Q: The target is the molybdopterin synthase sulfur carrier subunit from Bacillaceae: MIKVLLFAHLKDALGKEEVSIDAAGLTIAAVKEKLAADFKLEGLDAVMAAVNEEFADEDTVVTDGDIVAFIPPVSGG

The starting antibody Fv is: VH: QVQLVQSGAEVKKPGASVKVSCKAFGYDFTYEETHWVRQAPGQGLEWVGWIIAQIGLTNYAQKFQGRVTMTRDTSISTAYMELSRLRSDDTAVYYCARGNIYILALDIWGQGTMVTVSS VL: DIQMTQSPSSVSASVGDRVTIACRASESIGSYLNWYQQRPGKAPQLLIYAASTLQSGVPSRFSGSGSGTDFTLTINSLQPEDFATYYCQQAGNRRTTFGGGTKLEIK

Folding the sequences together gives this model.
Amino acid sequence: MIKVLLFAHLKDALGKEEVSIDAAGLTIAAVKEKLAADFKLEGLDAVMAAVNEEFADEDTVVTDGDIVAFIPPVSGG
Amino acid sequence: QVQLVQSGAEVKKPGASVKVSCKAFGYDFTYEETHWVRQAPGQGLEWVGWIIAQIGLTNYAQKFQGRVTMTRDTSISTAYMELSRLRSDDTAVYYCARGNIYILALDIWGQGTMVTVSS
Amino acid sequence: DIQMTQSPSSVSASVGDRVTIACRASESIGSYLNWYQQRPGKAPQLLIYAASTLQSGVPSRFSGSGSGTDFTLTINSLQPEDFATYYCQQAGNRRTTFGGGTKLEIK
């Protein structure tokens, strides 16, 4: 299980500040796909990602107990 | 109502460190960015970095990498900036500001903290 | 890092004048450009975000325009309280940067 923290429009769209999902072993890209599918959450393709206080790339693998944050894009256009 | 209140002025010698505090009132500190911006006497604004209090994620200007540490205490809604190995050109007013992540702008500013570095 | 070039560095004007201040980014930042006003001895205050959106409480004589690399702040019919220093700021990436500032002085 990982905890996902959502900010700004992502938080508003879901109606929650955080969700727990069964996604240990997935990449950040796969976590985004799972969130989009499970919660019909849009706008995840351009957000910044962080895992446990550090910026994370799309290919970063999450582990059980990780805290993952998706932060609104700086360059949305 | 919504405001940021900073700690008082500091006088330091070269080589020392300084830690400035920034307490947030009237909003949920944990879900916004807190930025630090400095201004040397007679000079422009210089971005130092930001912290997101909920997760402790920090992002520093390249110039300050290795000398600045930003932290927070969410139980008292307070952000901190520590600058080490001070030198005279670190003399400046240090502002904290709320980075509103909906509009991507610094919409609430603290009153500033003067840090003077002199021998 | 994205460099922000502001011009002019200073301008003298009279109450009632129209003033424009330019800001140029070293690479495209879309519309992620903010403007701040700083009165002497005071903290900066947000005027405009997203290149052209006025912050709540900002008088309509202030306007912003531009996208990409070239941006303009315009003050129509200058008032005594508008004599201050103005800064642009790019918010187009993780490492935001400020322009050098434009000091607006009374003539």

A: All structures and outcomes here are model predictions, so experiments might show something different.

Q: With each chain numbered sequentially and target residues left unprefixed, the first step is H:Leu57→Ile. This CDR-H2 leucine rests against Ala50, Glu54 and Phe55. How does the variant compare with the start?

A: It probably underperforms, so the start remains the incumbent. No reliable pose emerges, but branching closer to the backbone may spoil the fit to this patch.

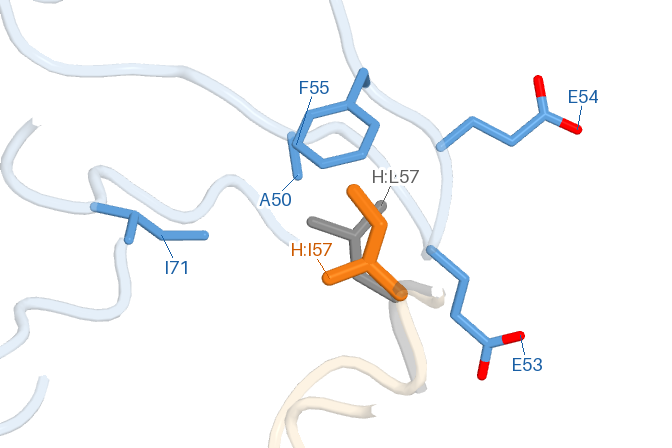
H:Leu57→Ile is shown with the old side chain gray, the new one orange, and target residues including Ala50, Glu54 and Phe55 blue. Dashes in these pictures mark polar contacts in a single prediction; only those that persist from model to model count as bonds in the text.

Q: L:Tyr32→Thr changes a CDR-L1 residue with no consistent target contact. Does it bind more or less avidly?

A: About equally avidly, by prediction, and tyrosine stays. Threonine makes no lasting contact either. H:Gln54 loses Phe7 and H:Ile101 loses Pro72, apparently at little cost.

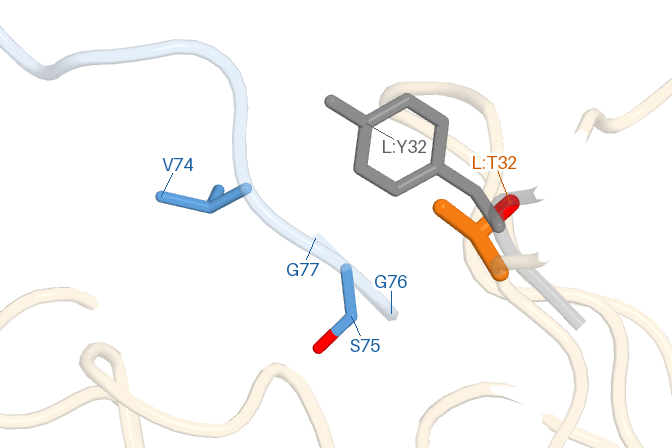
L:Tyr32→Thr is shown with target Val74 through Gly77.

Q: In CDR-H1, H:Tyr31 lies against Phe7 and Glu17 and hydrogen-bonds to the latter. What does H:Tyr31→Ser do to engagement?

A: Probably little, and the incumbent stands. Serine only grazes Phe7 and Lys11, which suggests that the ring and its hydrogen bond are dispensable.

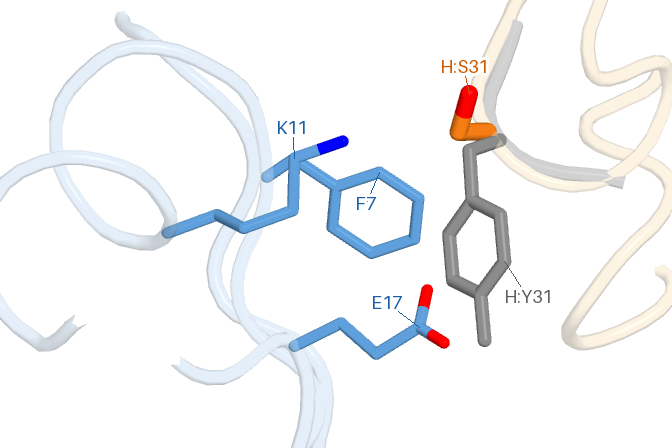
H:Tyr31→Ser appears with target Phe7, Lys11 and Glu17.

Q: How does H:Gln54→Lys + L:Asn93→Met compare? The CDR-H2 glutamine contacts Leu5 and Phe7, while the CDR-L3 asparagine brushes Val74.

A: The pair probably outperforms the incumbent, and both mutations carry forward. Lysine keeps Phe7, and methionine lightly touches Val74 and Gly76. H:Glu33 gains a hydrogen bond to the Ser75 backbone, while H:Ile101 loses Pro72. The new bond may help, but neither mutation can be credited alone.

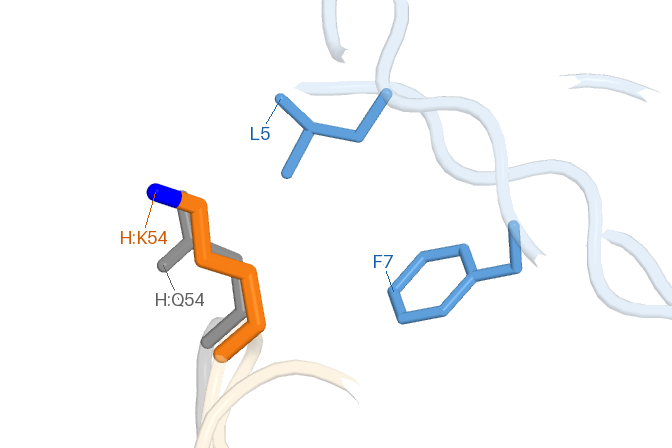
H:Gln54→Lys is shown with target Leu5 and Phe7.

Q: H:Thr58 in CDR-H2 just reaches Phe55. Is binding more or less avid with H:Thr58→Ser?

A: It is predicted to be about the same, so threonine stays. Serine skims Phe55 too, and the missing methyl group seems to matter little.

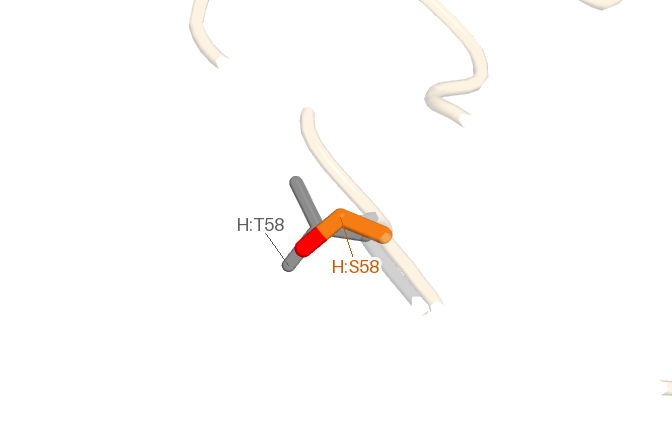
H:Thr58→Ser is shown with no target residue near enough to draw.

Q: What follows for engagement from H:Asn100→Gln + L:Arg94→Ile? The CDR-H3 asparagine grazes Ser75, and the CDR-L3 arginine leans on Met48 and Phe55.

A: Engagement probably weakens, and neither mutation is kept. The pose is too uncertain to read contacts from, and either change could be responsible.

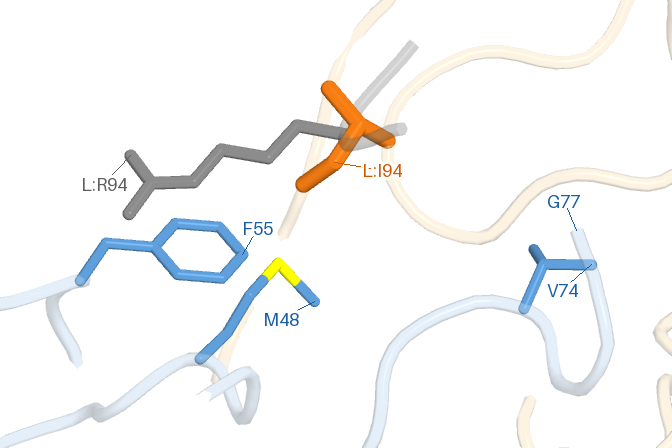
L:Arg94→Ile appears with target Met48, Phe55, Val74 and Gly77.

Q: How does H:Asn100→Asp fare alone, replacing that same light touch on Ser75?

A: It probably matches the incumbent and is not adopted. Aspartate has no stable contact. H:Ile55 gains Leu5 while L:Thr96 loses a hydrogen bond to the Gly76 backbone, changes that may offset each other.

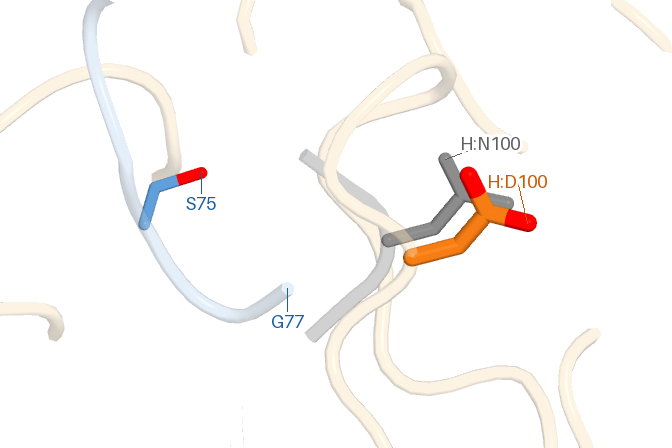
H:Asn100→Asp is shown with target Ser75 and Gly77.

Q: L:Arg95 in CDR-L3 has no steady hold on the target. Does L:Arg95→Thr bind more or less avidly?

A: More avidly, the prediction says, and it joins the incumbent. Threonine has no steady partner either, so the contacts do not explain the gain.

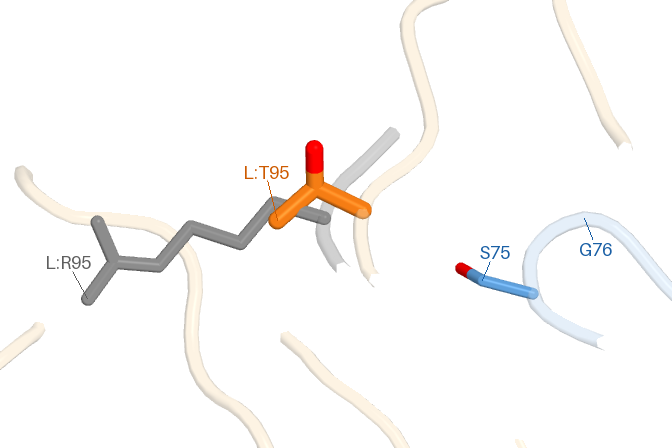
L:Arg95→Thr appears with target Ser75 and Gly76.

Q: H:Tyr31→Phe removes the hydroxyl from the residue that contacts Phe7 and hydrogen-bonds to Glu17. What happens to engagement?

A: Probably no real change, so tyrosine remains. Phenylalanine meets both residues without the bond. H:Tyr102 gains His9, while H:Trp50 loses Met48 and H:Ile55 loses Ile71. As with serine, the hydrogen bond appears to be worth little.

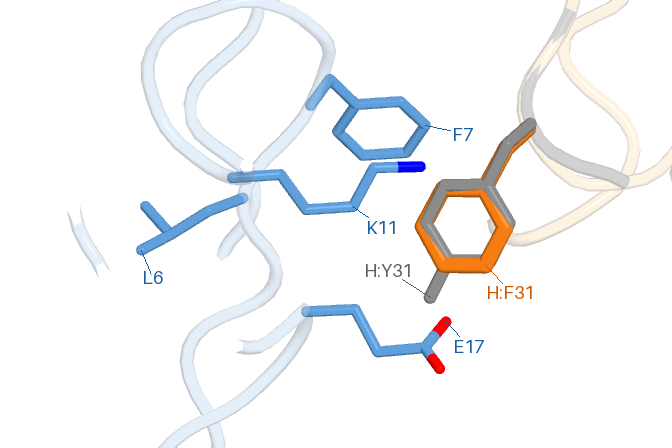
H:Tyr31→Phe is shown with target Leu6, Phe7, Lys11 and Glu17.

Q: H:Glu33 in CDR-H1 sits against Val74. How does H:Glu33→Trp compare with the incumbent?

A: It probably does better, and it is kept. The pose shifts, with tryptophan against Ile71. L:Tyr32 now hydrogen-bonds to the Val74 backbone and L:Met93 settles on Met48 and Ile71, while H:Ile52 and H:Ile55 let go of Ile71. A large ring plausibly suits these nonpolar strand residues better than a carboxylate, and the new light-chain contacts may add to the benefit.

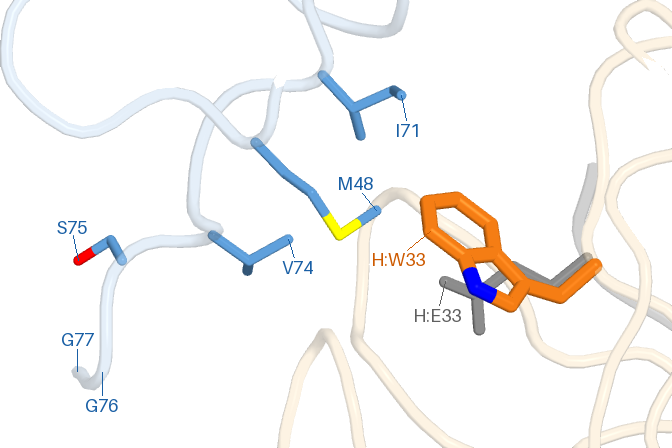
H:Glu33→Trp appears with target residues including Met48, Ile71 and Val74.

Q: In CDR-H3, H:Tyr102 contacts Ala8 and hydrogen-bonds to Asp12. Is H:Tyr102→Arg more or less avid?

A: It is expected to bind more avidly and becomes the incumbent. Arginine keeps Ala8 and forms a salt bridge with Asp12 on the target's helix. That pairing likely outweighs both the nearby positive charge of Lys11 and the loss of Ala8 by H:Ile101.

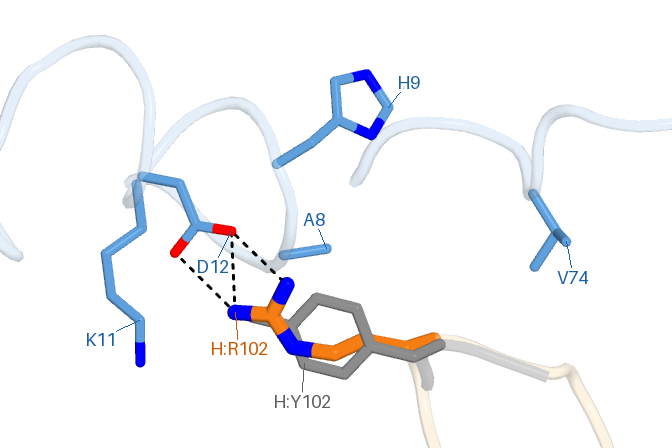
H:Tyr102→Arg is shown with target residues including Ala8, Lys11 and Asp12.

Q: What does L:Arg94→Met mean for engagement, given that the arginine lies on Met48 and Phe55?

A: Probably much weaker engagement, so arginine stays. Methionine touches the same two residues, and H:Ile55 even gains Leu5, so the contacts leave the drop unexplained. Arginine's charge or reach may matter, which would also fit the earlier pair containing isoleucine.

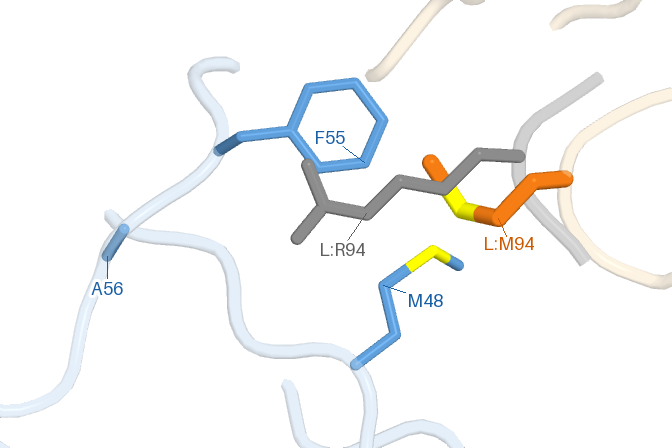
L:Arg94→Met appears with target Met48, Phe55 and Ala56.

Q: L:Met93 now nestles among Met48, Ile71, Pro72 and Pro73. How does L:Met93→Tyr measure up?

A: It probably underperforms the incumbent and is dropped. Tyrosine hydrogen-bonds to the backbone of Pro72 and Val74 but packs only against Pro73. The bonds apparently cannot replace a flexible side chain's fit across the nonpolar patch.

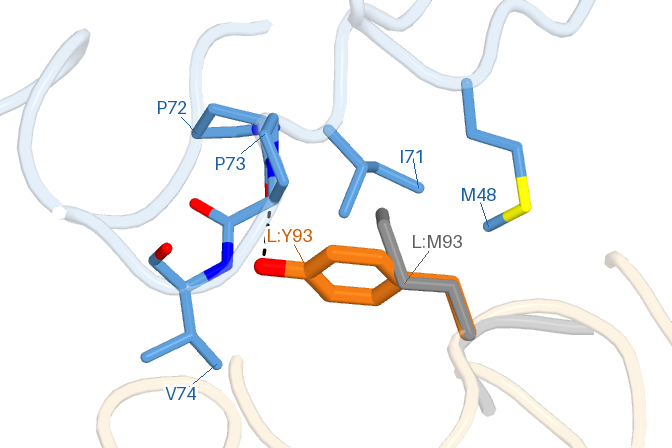
L:Met93→Tyr is shown with target Met48 and Ile71 through Val74.

Q: H:Asn59 in CDR-H2 rests on Phe55. Does H:Asn59→Ile bind more or less avidly?

A: Less avidly, by prediction, and asparagine is retained. Isoleucine also rests on Phe55, so the contacts give no clear reason. Its branched shape or lack of polarity may be unwelcome.

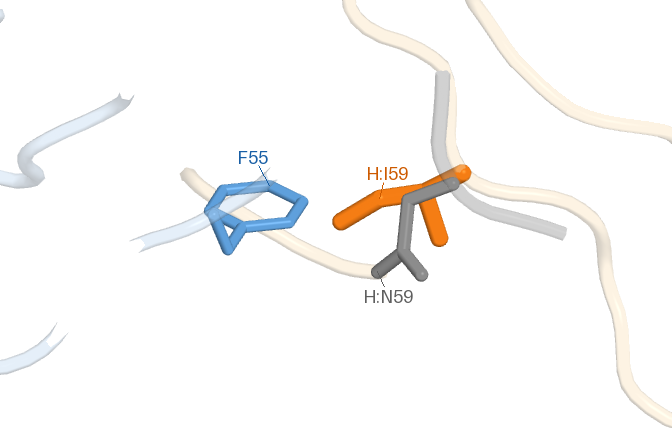
H:Asn59→Ile appears with target Phe55.

Q: H:Tyr31→Lys + H:Asn59→Val replaces the tyrosine on Phe7 and Glu17 and the asparagine on Phe55. What is the consequence for engagement?

A: It is probably far weaker, and the incumbent stands. There is no dependable pose to inspect. Valine may share isoleucine's drawback, and lysine might be repelled by Lys11, but their effects cannot be separated.

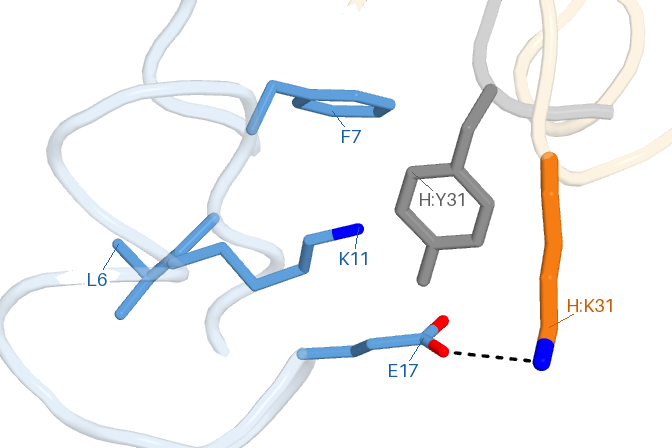
H:Tyr31→Lys is shown with target Leu6, Phe7, Lys11 and Glu17.

Q: In the incumbent, H:Trp33 only brushes Met48 and Ile71. How does H:Trp33→Val compare?

A: It probably falls far short, so tryptophan stays. The pose shifts, putting valine and H:Trp50 on Val74 and H:Ile52 on Ile71, while H:Ile101 trades Ile71 for Ala8. L:Tyr32 loses both its packing and its hydrogen bond with Val74. Tryptophan's bulk may support a pose that neither valine nor glutamate can.

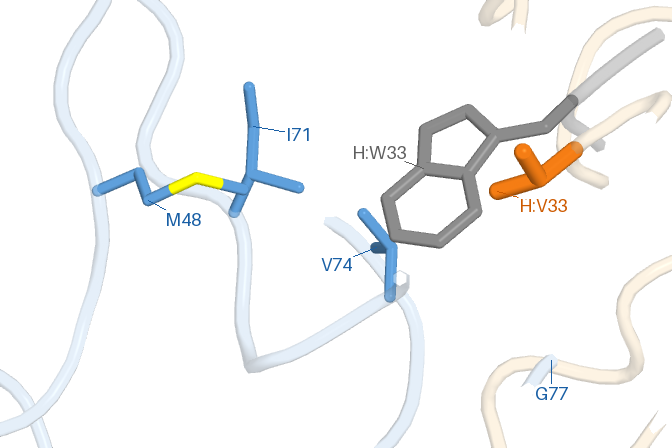
H:Trp33→Val appears with target Met48, Ile71, Val74 and Gly77.

Q: Does H:Thr58→Met, at the threonine that skims Phe55, bind more or less avidly?

A: More avidly, as modelled, and it is kept. Methionine hardly touches Phe55, just like threonine and serine, so the contacts do not account for the improvement.

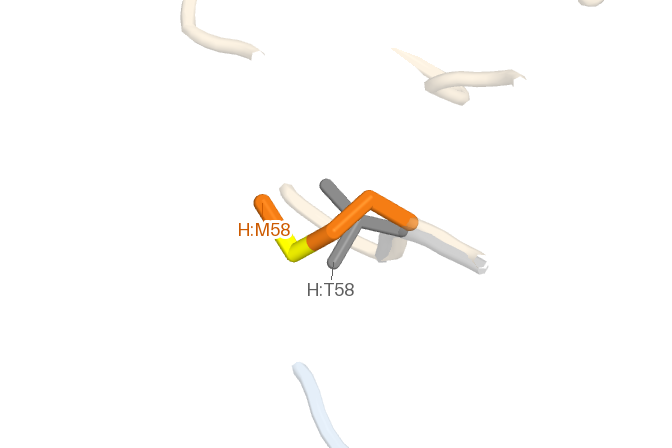
H:Thr58→Met is shown with no target residue close enough to include.

Q: Which design ranks highest overall?

A: The one carrying H:Glu33→Trp + H:Gln54→Lys + H:Thr58→Met + H:Tyr102→Arg + L:Asn93→Met + L:Arg95→Thr. It is predicted to bind far better than the start, with a confidently modelled interface.

Its sequence is: VH: QVQLVQSGAEVKKPGASVKVSCKAFGYDFTYEWTHWVRQAPGQGLEWVGWIIAKIGLMNYAQKFQGRVTMTRDTSISTAYMELSRLRSDDTAVYYCARGNIRILALDIWGQGTMVTVSS VL: DIQMTQSPSSVSASVGDRVTIACRASESIGSYLNWYQQRPGKAPQLLIYAASTLQSGVPSRFSGSGSGTDFTLTINSLQPEDFATYYCQQAGMRTTTFGGGTKLEIK

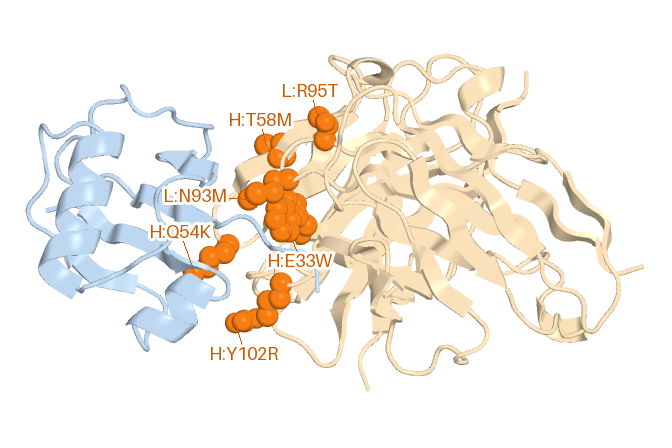
The whole final complex shows the target in pale blue and the binder in pale orange, with side chains that differ from the start as orange spheres.

Q: What does this target want from a binder?

A: The predictions favor nonpolar cover for the strand residues Phe7, Met48 and Ile71. That means bulky H:Trp33 and flexible L:Met93, alongside H:Trp50, H:Ile52, H:Ile55 and H:Ile101. They also favor a positive H:Arg102 opposite Asp12, and a pose that lets L:Tyr32 bond to the Val74 backbone. Around Phe55 they prefer H:Leu57, polar H:Asn59 and charged L:Arg94. H:Met58 and L:Thr95 are favored for unclear reasons.

There is latitude at H:Tyr31 for serine or phenylalanine, and at H:Asn100 for aspartate. The predictions argue against shrinking H:Trp33, putting tyrosine in place of L:Met93, making L:Arg94 nonpolar, or replacing H:Leu57 or H:Asn59 with a beta-branched side chain.